User: What is the target?

Reply: It is an Hsp20/alpha crystallin family protein from a Chloroflexota bacterium, possibly a single domain of it.

User: Here are the sequences. Where does the binder sit?

Target: MANDDEWQREMERYLAHFRRAGKRPTIIFTHHAAPSPVWTPALDMYETAEAIVVLFDVAGVQAEQTEVHAEPHTLTIRGVRRERYGTDRADEQRNYHALEIPYGRFERTVNLPPGVDTAAAHASYRDGLLEITLPKRLPRQVPIVAESQTGTP

Starting nanobody: EVQLLESGGGLVQPGGSLRLSCAASGRTSSIKAMGWFRQAPGKGREFVATIKWSDGRTYYGDSVKGRFTISRDNSKNTAYLQMNSLRAEDTAVYYCAAAVNINLIPYNDRFYKYWGQGTQVTVSS

Computed backbone of the complex, before any changes:
């Protein structure tokens, strides 16, 4: 949260500097950045009668390159969101009027409520949403042990 | 890199059976799941079945549940799809796929990094 706000403010100050100088920035952050910041995808998490569902907002991400790892009490996603303009229009000069979409490495870990079967969890990716469905465990029946098993009806 | 080679496709009568194989080679230790998808003419790619490599858990598309069985042989890095009670609507090109970055059940083809060339299955009288 605070790191995302700080990044946005730093980006806006940087772009304002170029606007005052009458210059256009060109892919500057790939050459001058300290270790790339890890951005945190937004999520919704909800419960149904059958499952816990986590929706991650990861529009533009390649799902086959995204790590999705479920542990008994946590769910972690990791990956990279690459800027499209850097691959399709590398020779285009750009004068940004807003620059808010985070790119680069992302990571998010969430705590899972008890009673989910993470071994049976499944994932789907649709419309930029990564949907993780974690089925609830069925209640276990405790066997009733009769004190006499030998012929007492 | 991982390479996938499918085999076992062919022509079969309705009600018949067929077994597909998918052999993986290369950096096979990275495989987390292997699955099968199919594509009939004029249709999108449909999820058929997948198996988690770590624990052997299996999942099936609704249209094949109860008729198809996915299995694995870890010593050969091979997944198998046993297709029983075949119907005309099972006619498609069947693709093997491997996922390497996910320890959950990957339902979408977009989770699979490596793909085979496809093998044709035709069910007709």
């Amino acid at each position: 949260m605070a790191n995302d706000d700080e990044w946005q403010r730093e980006m806006e100050r940087y772009l304002a500097h170029f606007r005052r100088a009458g210059k256009r920035p060109t892919i500057i952050f790939t050459h001058h950045a300290a270790p790339s910041p890890v951005w945190t995808p937004a999520l919704d998490m909800y419960e149904t009668a059958e499952a816990i569902v986590v929706l991650f907002d990861v529009a533009g991400v390649q799902a086959e390159q995204t790590e999705v790892h479920a542990e008994p009490h946590t769910l972690t996603i990791r990956g990279v969101r690459r800027e499209r303009y850097g691959t399709d229009r590398a020779d285009e000069q750009r004068n940004y009027h807003a620059l808010e979409i985070p790119y680069g490495r992302f990571e998010r870990t969430v705590n899972l409520p008890p009673g989910v079967d993470t071994a049976a969890a499944h994932a789907s990716y649709r419309d930029g949403l990564l949907e993780i469905t974690l089925p609830k465990r069925l209640p276990r029946q405790v066997p009733i042990v009769a004190e006499s098993q030998t012929g007492t009806p | 890199e991982v390479q996938l080679l499918e085999s076992g496709g062919g022509l079969v009568q309705p009600g018949g059976s067929l077994r597909l194989s998918c052999a993986a080679s290369g950096r096979t230790s990275s495989i987390k799941a292997m699955g099968w998808f199919r594509q009939a003419p004029g249709k999108g790619r449909e999820f058929v079945a997948t198996i988690k490599w770590s624990d052997g858990r299996t999942y099936y598309g609704d249209s094949v549940k109860g008729r198809f069985t996915i299995s694995r042989d870890n010593s050969k890095n091979t997944a198998y799809l046993q297709m029983n009670s075949l119907r005309a609507e099972d006619t498609a090109v069947y693709y093997c796929a491997a996922a390497v970055n996910i320890n959950l059940i990957p339902y979408n083809d977009r989770f699979y990094k490596y793909w085979g060339q496809g093998t044709q299955v035709t069910v007709s009288s």

Reply: Its CDR3 loop lies along the target's strands at Glu67–Glu71 and His122–Arg126, beside helical Ala63–Gln65, while CDR2 reaches the loop around Ala119. Numbering is sequential, not an antibody scheme. Every structure and outcome here is computed, not measured in a lab.

User: Does the variant with Arg57Tyr and Asn108His outperform the starting design?

Reply: No, it is predicted to underperform badly, with no reliable pose. The binder's Arg57 in CDR2 forms a salt bridge with target Asp117, and its Asn108 in CDR3 hydrogen-bonds to the target's Tyr125 backbone. Either replacement could be responsible.

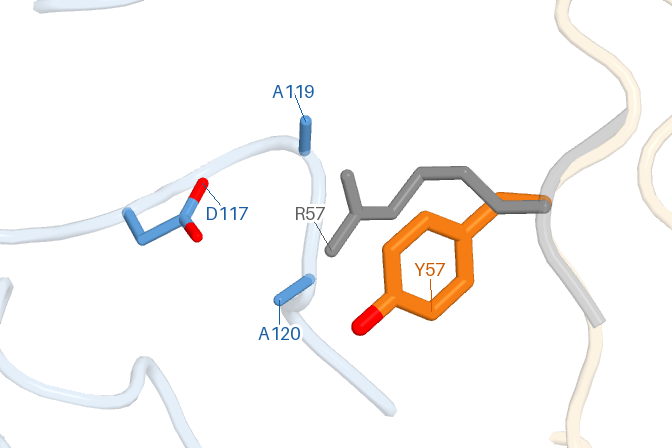
Arg57Tyr overlaid on the earlier pose near Asp117 and Ala119, with the old side chain gray, the new orange and target residues blue. These views use one predicted model apiece and draw its polar contacts as dashes; a bond that most other predictions lack is treated as absent in the text.

User: Does Ile105Tyr reduce binding?

Reply: Yes, predicted binding falls sharply, leaving the placement uncertain. Ile105 in CDR3 pairs its backbone with target Ala121 and Ala123 and rests against His122. A bulky ring may disturb that pairing.

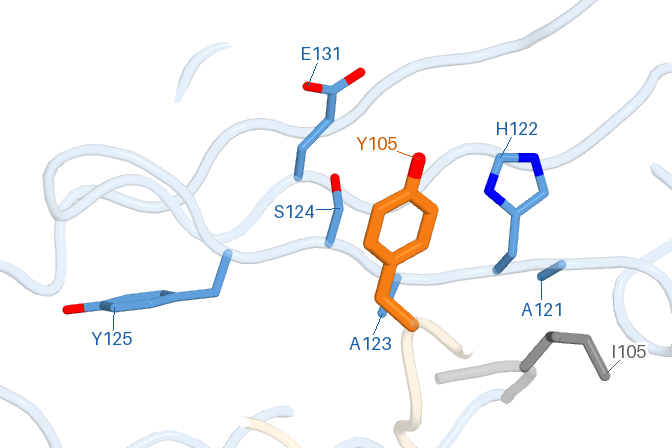
Ile105Tyr overlaid on the earlier pose near target Ala121, His122 and Ala123.

User: Is Leu104Thr with Phe111Asp an upgrade?

Reply: No, a large predicted downgrade, without a dependable complex. In CDR3, Leu104 nestles among target Val68, Ala121 and Ile132, and Phe111 covers Ala63, Tyr125 and Leu130. Polar replacements probably suit these greasy patches poorly, though their effects cannot be separated.

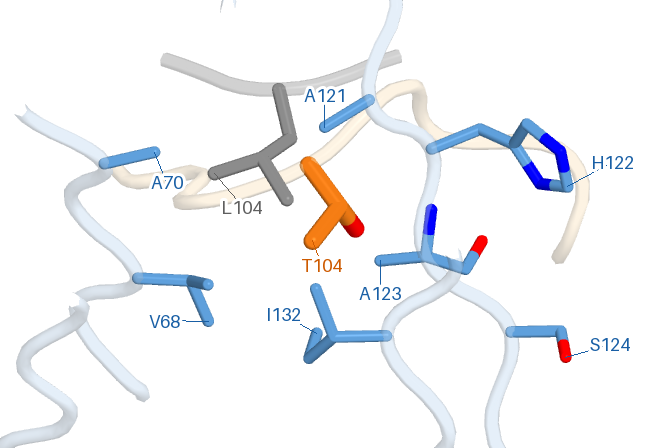
Leu104Thr overlaid on the earlier pose near target Val68, Ala121 and Ile132.

User: Do Asp55Gly and Tyr112Pro make the association less stable?

Reply: Yes, much less stable in the prediction, with no clear docking. Asp55 in CDR2 only grazes target Ala119, as Tyr112 in CDR3 does Glu64. Such light contacts don't explain the loss; altered loop shapes might.

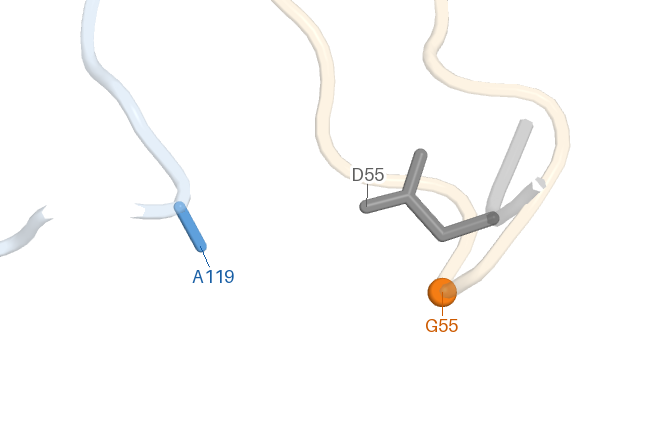
Asp55Gly near target Ala119.

User: Is Phe111Pro bad news for binding?

Reply: Yes, predicted binding suffers heavily, and no trustworthy pose emerges. Proline likely cannot span the target patch from Ala63 to Leu130 as phenylalanine does, and it also constrains the CDR3 backbone.

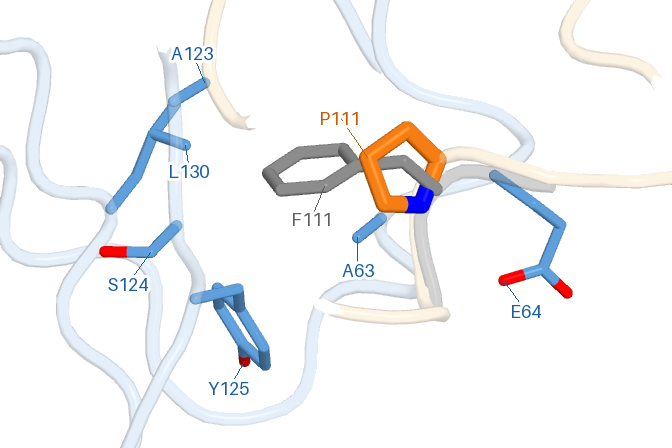
Phe111Pro overlaid on the earlier pose near target Ala63, Tyr125 and Leu130.

User: Does the Ile102Val variant outperform the running best?

Reply: No, it is predicted to underperform. Both side chains at this CDR3 position touch target Val68, but the pose shifts and the binder's Leu104 loses contact with His69 and Ala70. The cost seems indirect and may depend on neighboring residues.

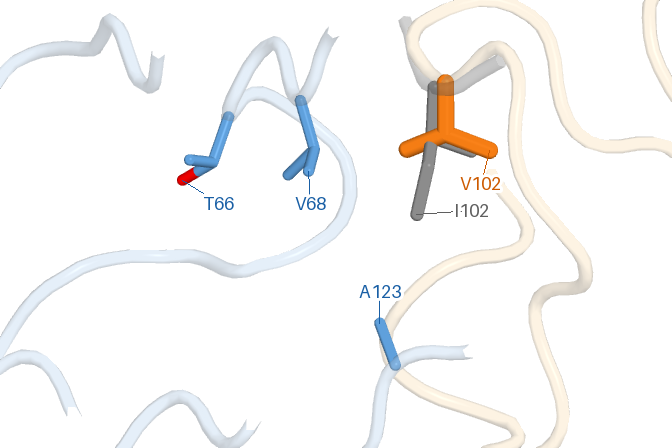
Ile102Val near target Thr66, Val68 and Ala123.

User: Does Asp55Ser reduce binding?

Reply: Yes, greatly, according to the prediction, which finds no convincing arrangement. The aspartate's faint contact with target Ala119 doesn't account for this. Perhaps it holds CDR2 in shape.

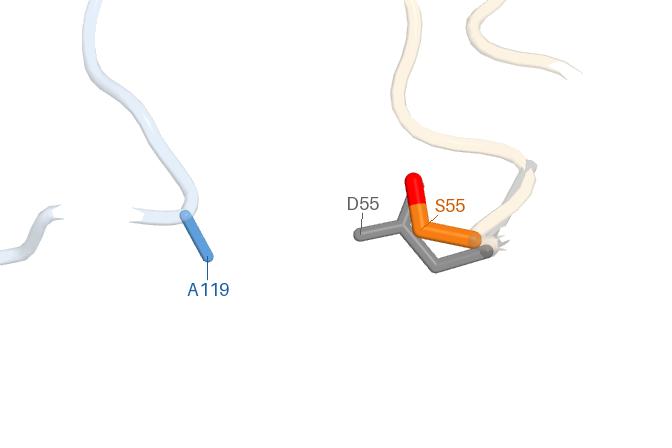
Asp55Ser overlaid on the earlier pose near target Ala119.

User: Are Lys52Trp, Asp55Asn and Asn103Tyr together an upgrade?

Reply: No, a steep computed downgrade, with the pose unresolved. Lys52 in CDR2 hydrogen-bonds to the target's Ala119 backbone, and Asn103 in CDR3 to the backbone at Val68 and Ala70. Large rings could upset either, and Asp55 is lost too, so the cause is unclear.

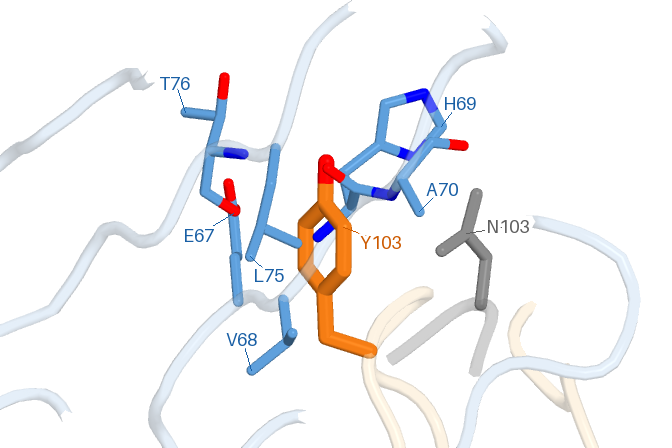
Asn103Tyr overlaid on the earlier pose near target Val68, His69 and Ala70.

User: Do Asn101Pro, Ile102Leu and Leu104Val make the association less stable?

Reply: Yes, the modelled association is far less stable and has no settled geometry. Asn101 in CDR3 pairs its backbone with target Val68, which Ile102 and Leu104 also touch. Proline lacks a backbone NH and may spoil the pairing, but any of these mutations could contribute.

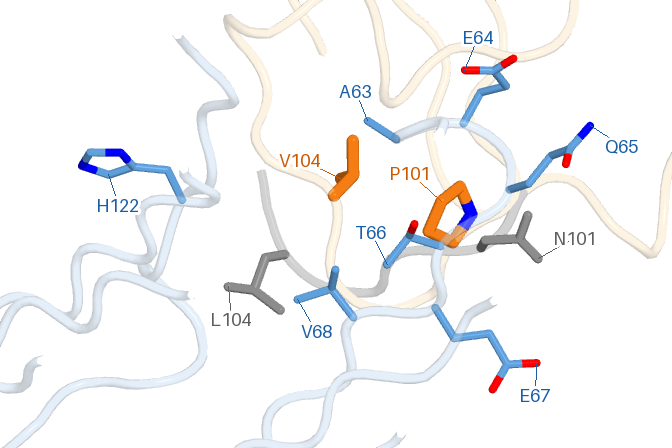
Leu104Val and Asn101Pro overlaid on the earlier pose near target Glu64, Glu67 and Val68.

User: Is Arg57Met bad news?

Reply: Yes, expected binding drops steeply, and the binder cannot be placed with confidence. Methionine keeps a long chain but cannot reproduce arginine's salt bridge to target Asp117 or its side-chain hydrogen bonding. That polar tip probably matters in this design.

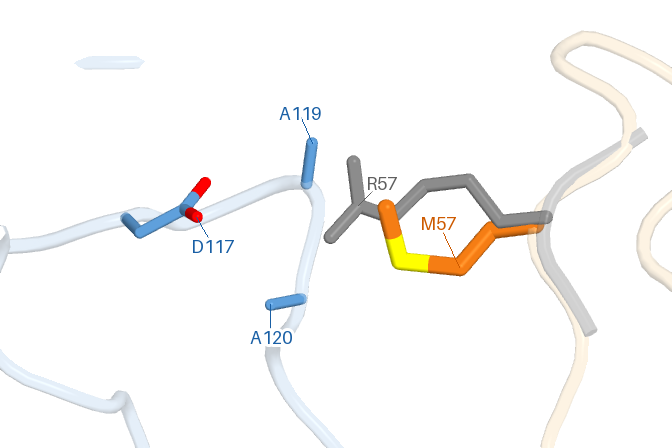
Arg57Met overlaid on the earlier pose near target Asp117 and Ala119.

User: Does the variant with Pro106Gly, Phe111Leu and Lys113Arg outperform the running best?

Reply: No, it is predicted to fall far short, without a credible pose. In CDR3, Pro106 brushes target Ala123 and Lys113 lies against Glu64. Glycine may loosen the loop, or leucine may fit Phe111's patch poorly.

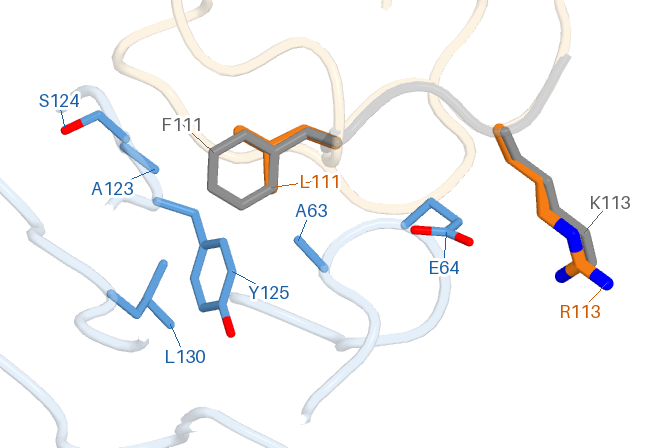
Phe111Leu and Lys113Arg overlaid on the earlier pose near target Glu64, Tyr125 and Leu130.

User: Do Leu104Ile and Arg110Leu reduce binding?

Reply: No, they increase predicted binding, and both carry forward into a new running best. Ile104 keeps contact with target Val68, Ala121, His122 and Ile132, trading His69 and Ala70 for Ala123. Leu110 in CDR3 preserves arginine's backbone bond with Glu64 and its contact with Tyr125. Nonpolar side chains plausibly suit both spots, but neither mutation can claim the gain alone.

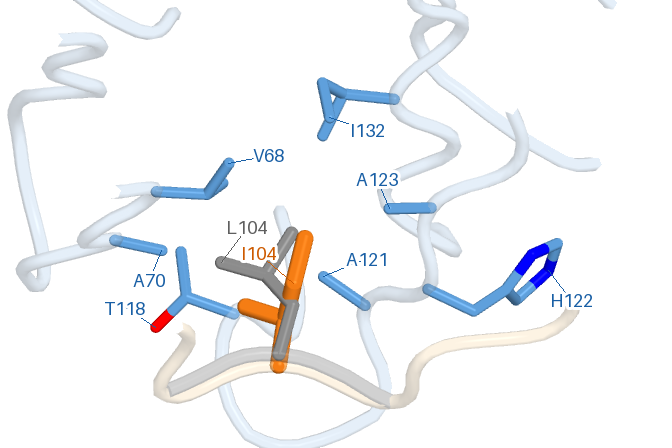
Leu104Ile near target Val68, Ala121, Ala123 and Ile132.

User: Is Asn101Lys an upgrade?

Reply: No, a major predicted downgrade, with no well-defined complex. In the starting pose, Asn101 hydrogen-bonds to the target's Glu64 backbone and lies against Glu67. Despite those nearby acids, a short polar side chain seems to fit better than a long positive one.

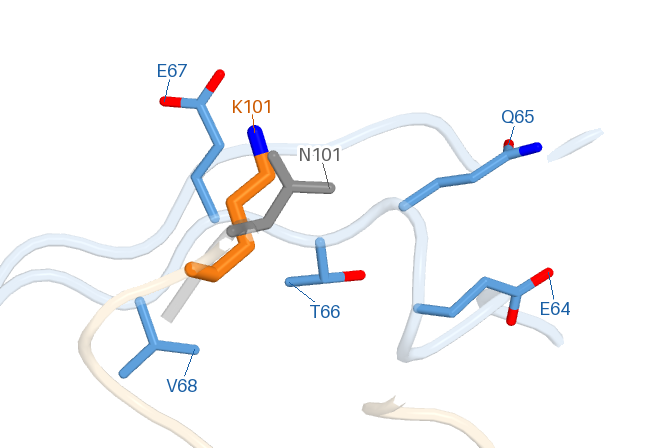
Asn101Lys overlaid on the earlier pose near target Glu64, Glu67 and Val68.

User: Does Tyr107Asn make the association less stable?

Reply: No, it becomes more stable in the prediction, so Asn107 joins the running best. Tyrosine at this CDR3 position leans on target His122 and Ser124. Asparagine gives up Ser124 but keeps the backbone pairing with Ala123 and adds a hydrogen bond to His122. That bond may explain the gain, even as the binder's Arg57 loses its hydrogen bond to Ala119.

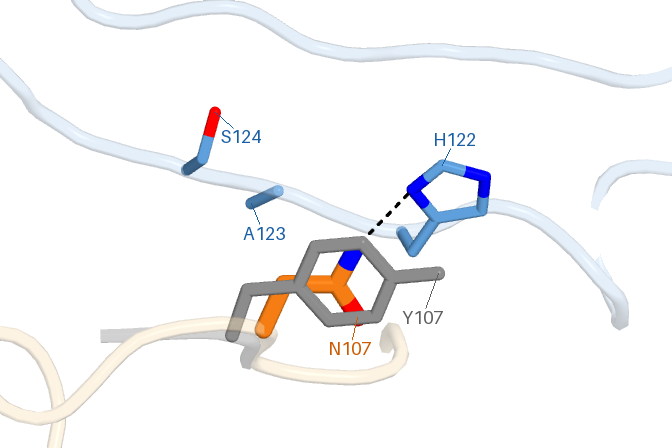
Tyr107Asn near target His122, Ala123 and Ser124.

User: Are Ile105Phe and Leu110Trp bad news?

Reply: Yes, computed binding suffers severely, and the docking is doubtful. Ile105 sits against target Ala120 and His122, and Leu110 against Tyr125. The ring at 105 echoes the earlier tyrosine result, though tryptophan could also crowd the interface.

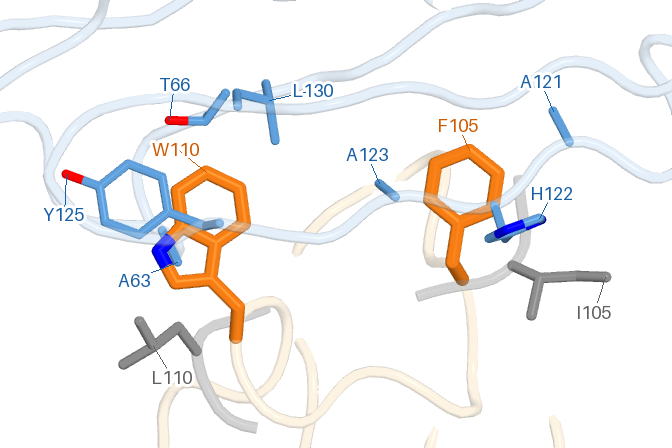
Ile105Phe and Leu110Trp overlaid on the earlier pose near target His122 and Tyr125.

User: Does the variant with Lys52Arg, Ile102Val and Phe111Met outperform the running best?

Reply: Yes, it is predicted to outperform, and all these mutations are kept. Arg52 retains the bond to the target's Ala119 backbone, and Val102 still touches Val68. Met111 contacts Ala123, Ser124 and Leu130 but releases Ala63 and Tyr125. The binder's Asn101 switches its hydrogen bond from Glu64 to Gln65, while Ile104 leaves His122 and Ile132. These contacts don't explain the gain, and Ile102Val alone hurt earlier, so context may matter.

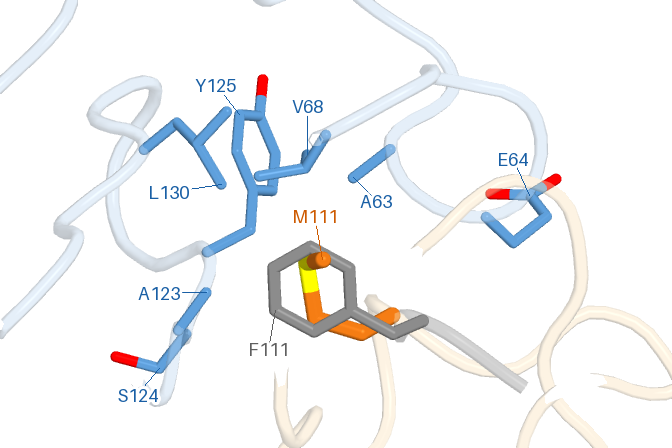
Phe111Met near target Ala123, Ser124 and Leu130.

User: Does Ile105Met reduce binding?

Reply: Yes, predicted binding drops a long way, with no reliable placement. Even a nonaromatic replacement fares poorly here. Isoleucine's compact, beta-branched shape may favor the extended backbone that pairs with target Ala121 and Ala123.

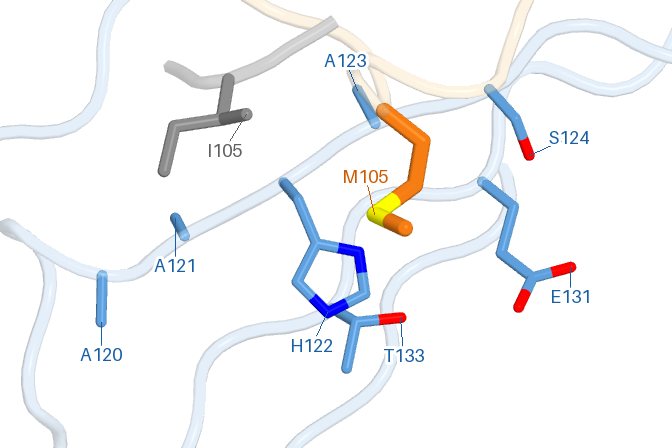
Ile105Met overlaid on the earlier pose near target Ala121, His122 and Ala123.

User: Which design is best overall?

Reply: The one combining Lys52Arg, Ile102Val, Leu104Ile, Tyr107Asn, Arg110Leu and Phe111Met. It has a confidently modelled interface and is predicted to bind far better than the start.

Final nanobody: EVQLLESGGGLVQPGGSLRLSCAASGRTSSIKAMGWFRQAPGKGREFVATIRWSDGRTYYGDSVKGRFTISRDNSKNTAYLQMNSLRAEDTAVYYCAAAVNVNIIPNNDLMYKYWGQGTQVTVSS

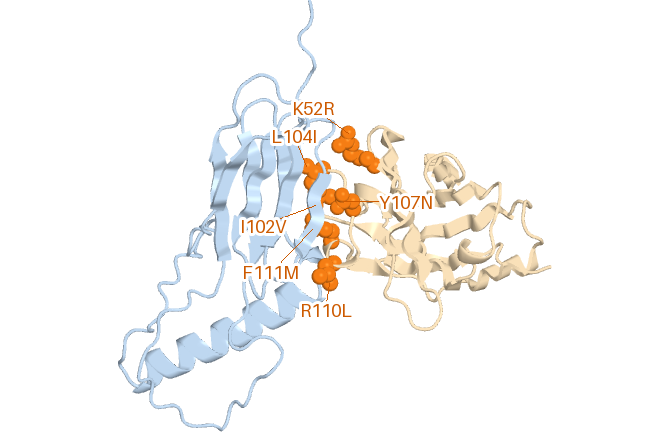
The whole final complex, with the target pale blue, the binder pale orange and side chains that differ from the start as orange spheres.

User: What does this target want from a binder?

Reply: The predictions favor a CDR3 that pairs its backbone with both target strands: binder positions 101 and 103 with Val68, and 105 and 107 with Ala121 and Ala123. They favor isoleucine at 105 and small polar side chains at 101 and 107, with Asn107 bonding to target His122. Asn103 and Asn108 also supply hydrogen bonds, though neither is tested alone. Nonpolar residues at 102, 104, 110 and 111 cover the target's Val68, Ala123, Tyr125 and Leu130.

In CDR2, the predictions favor lysine or arginine at 52 to reach the target's Ala119 backbone. They also favor keeping Asp55 and Arg57, although Arg57 ends up against Ala119 and Ala120 without its salt bridge.

They argue against aromatics or methionine at 105, lysine at 101 and proline at 111. Evidence against polar residues in the greasy patches is weaker, since it comes only from combined mutations.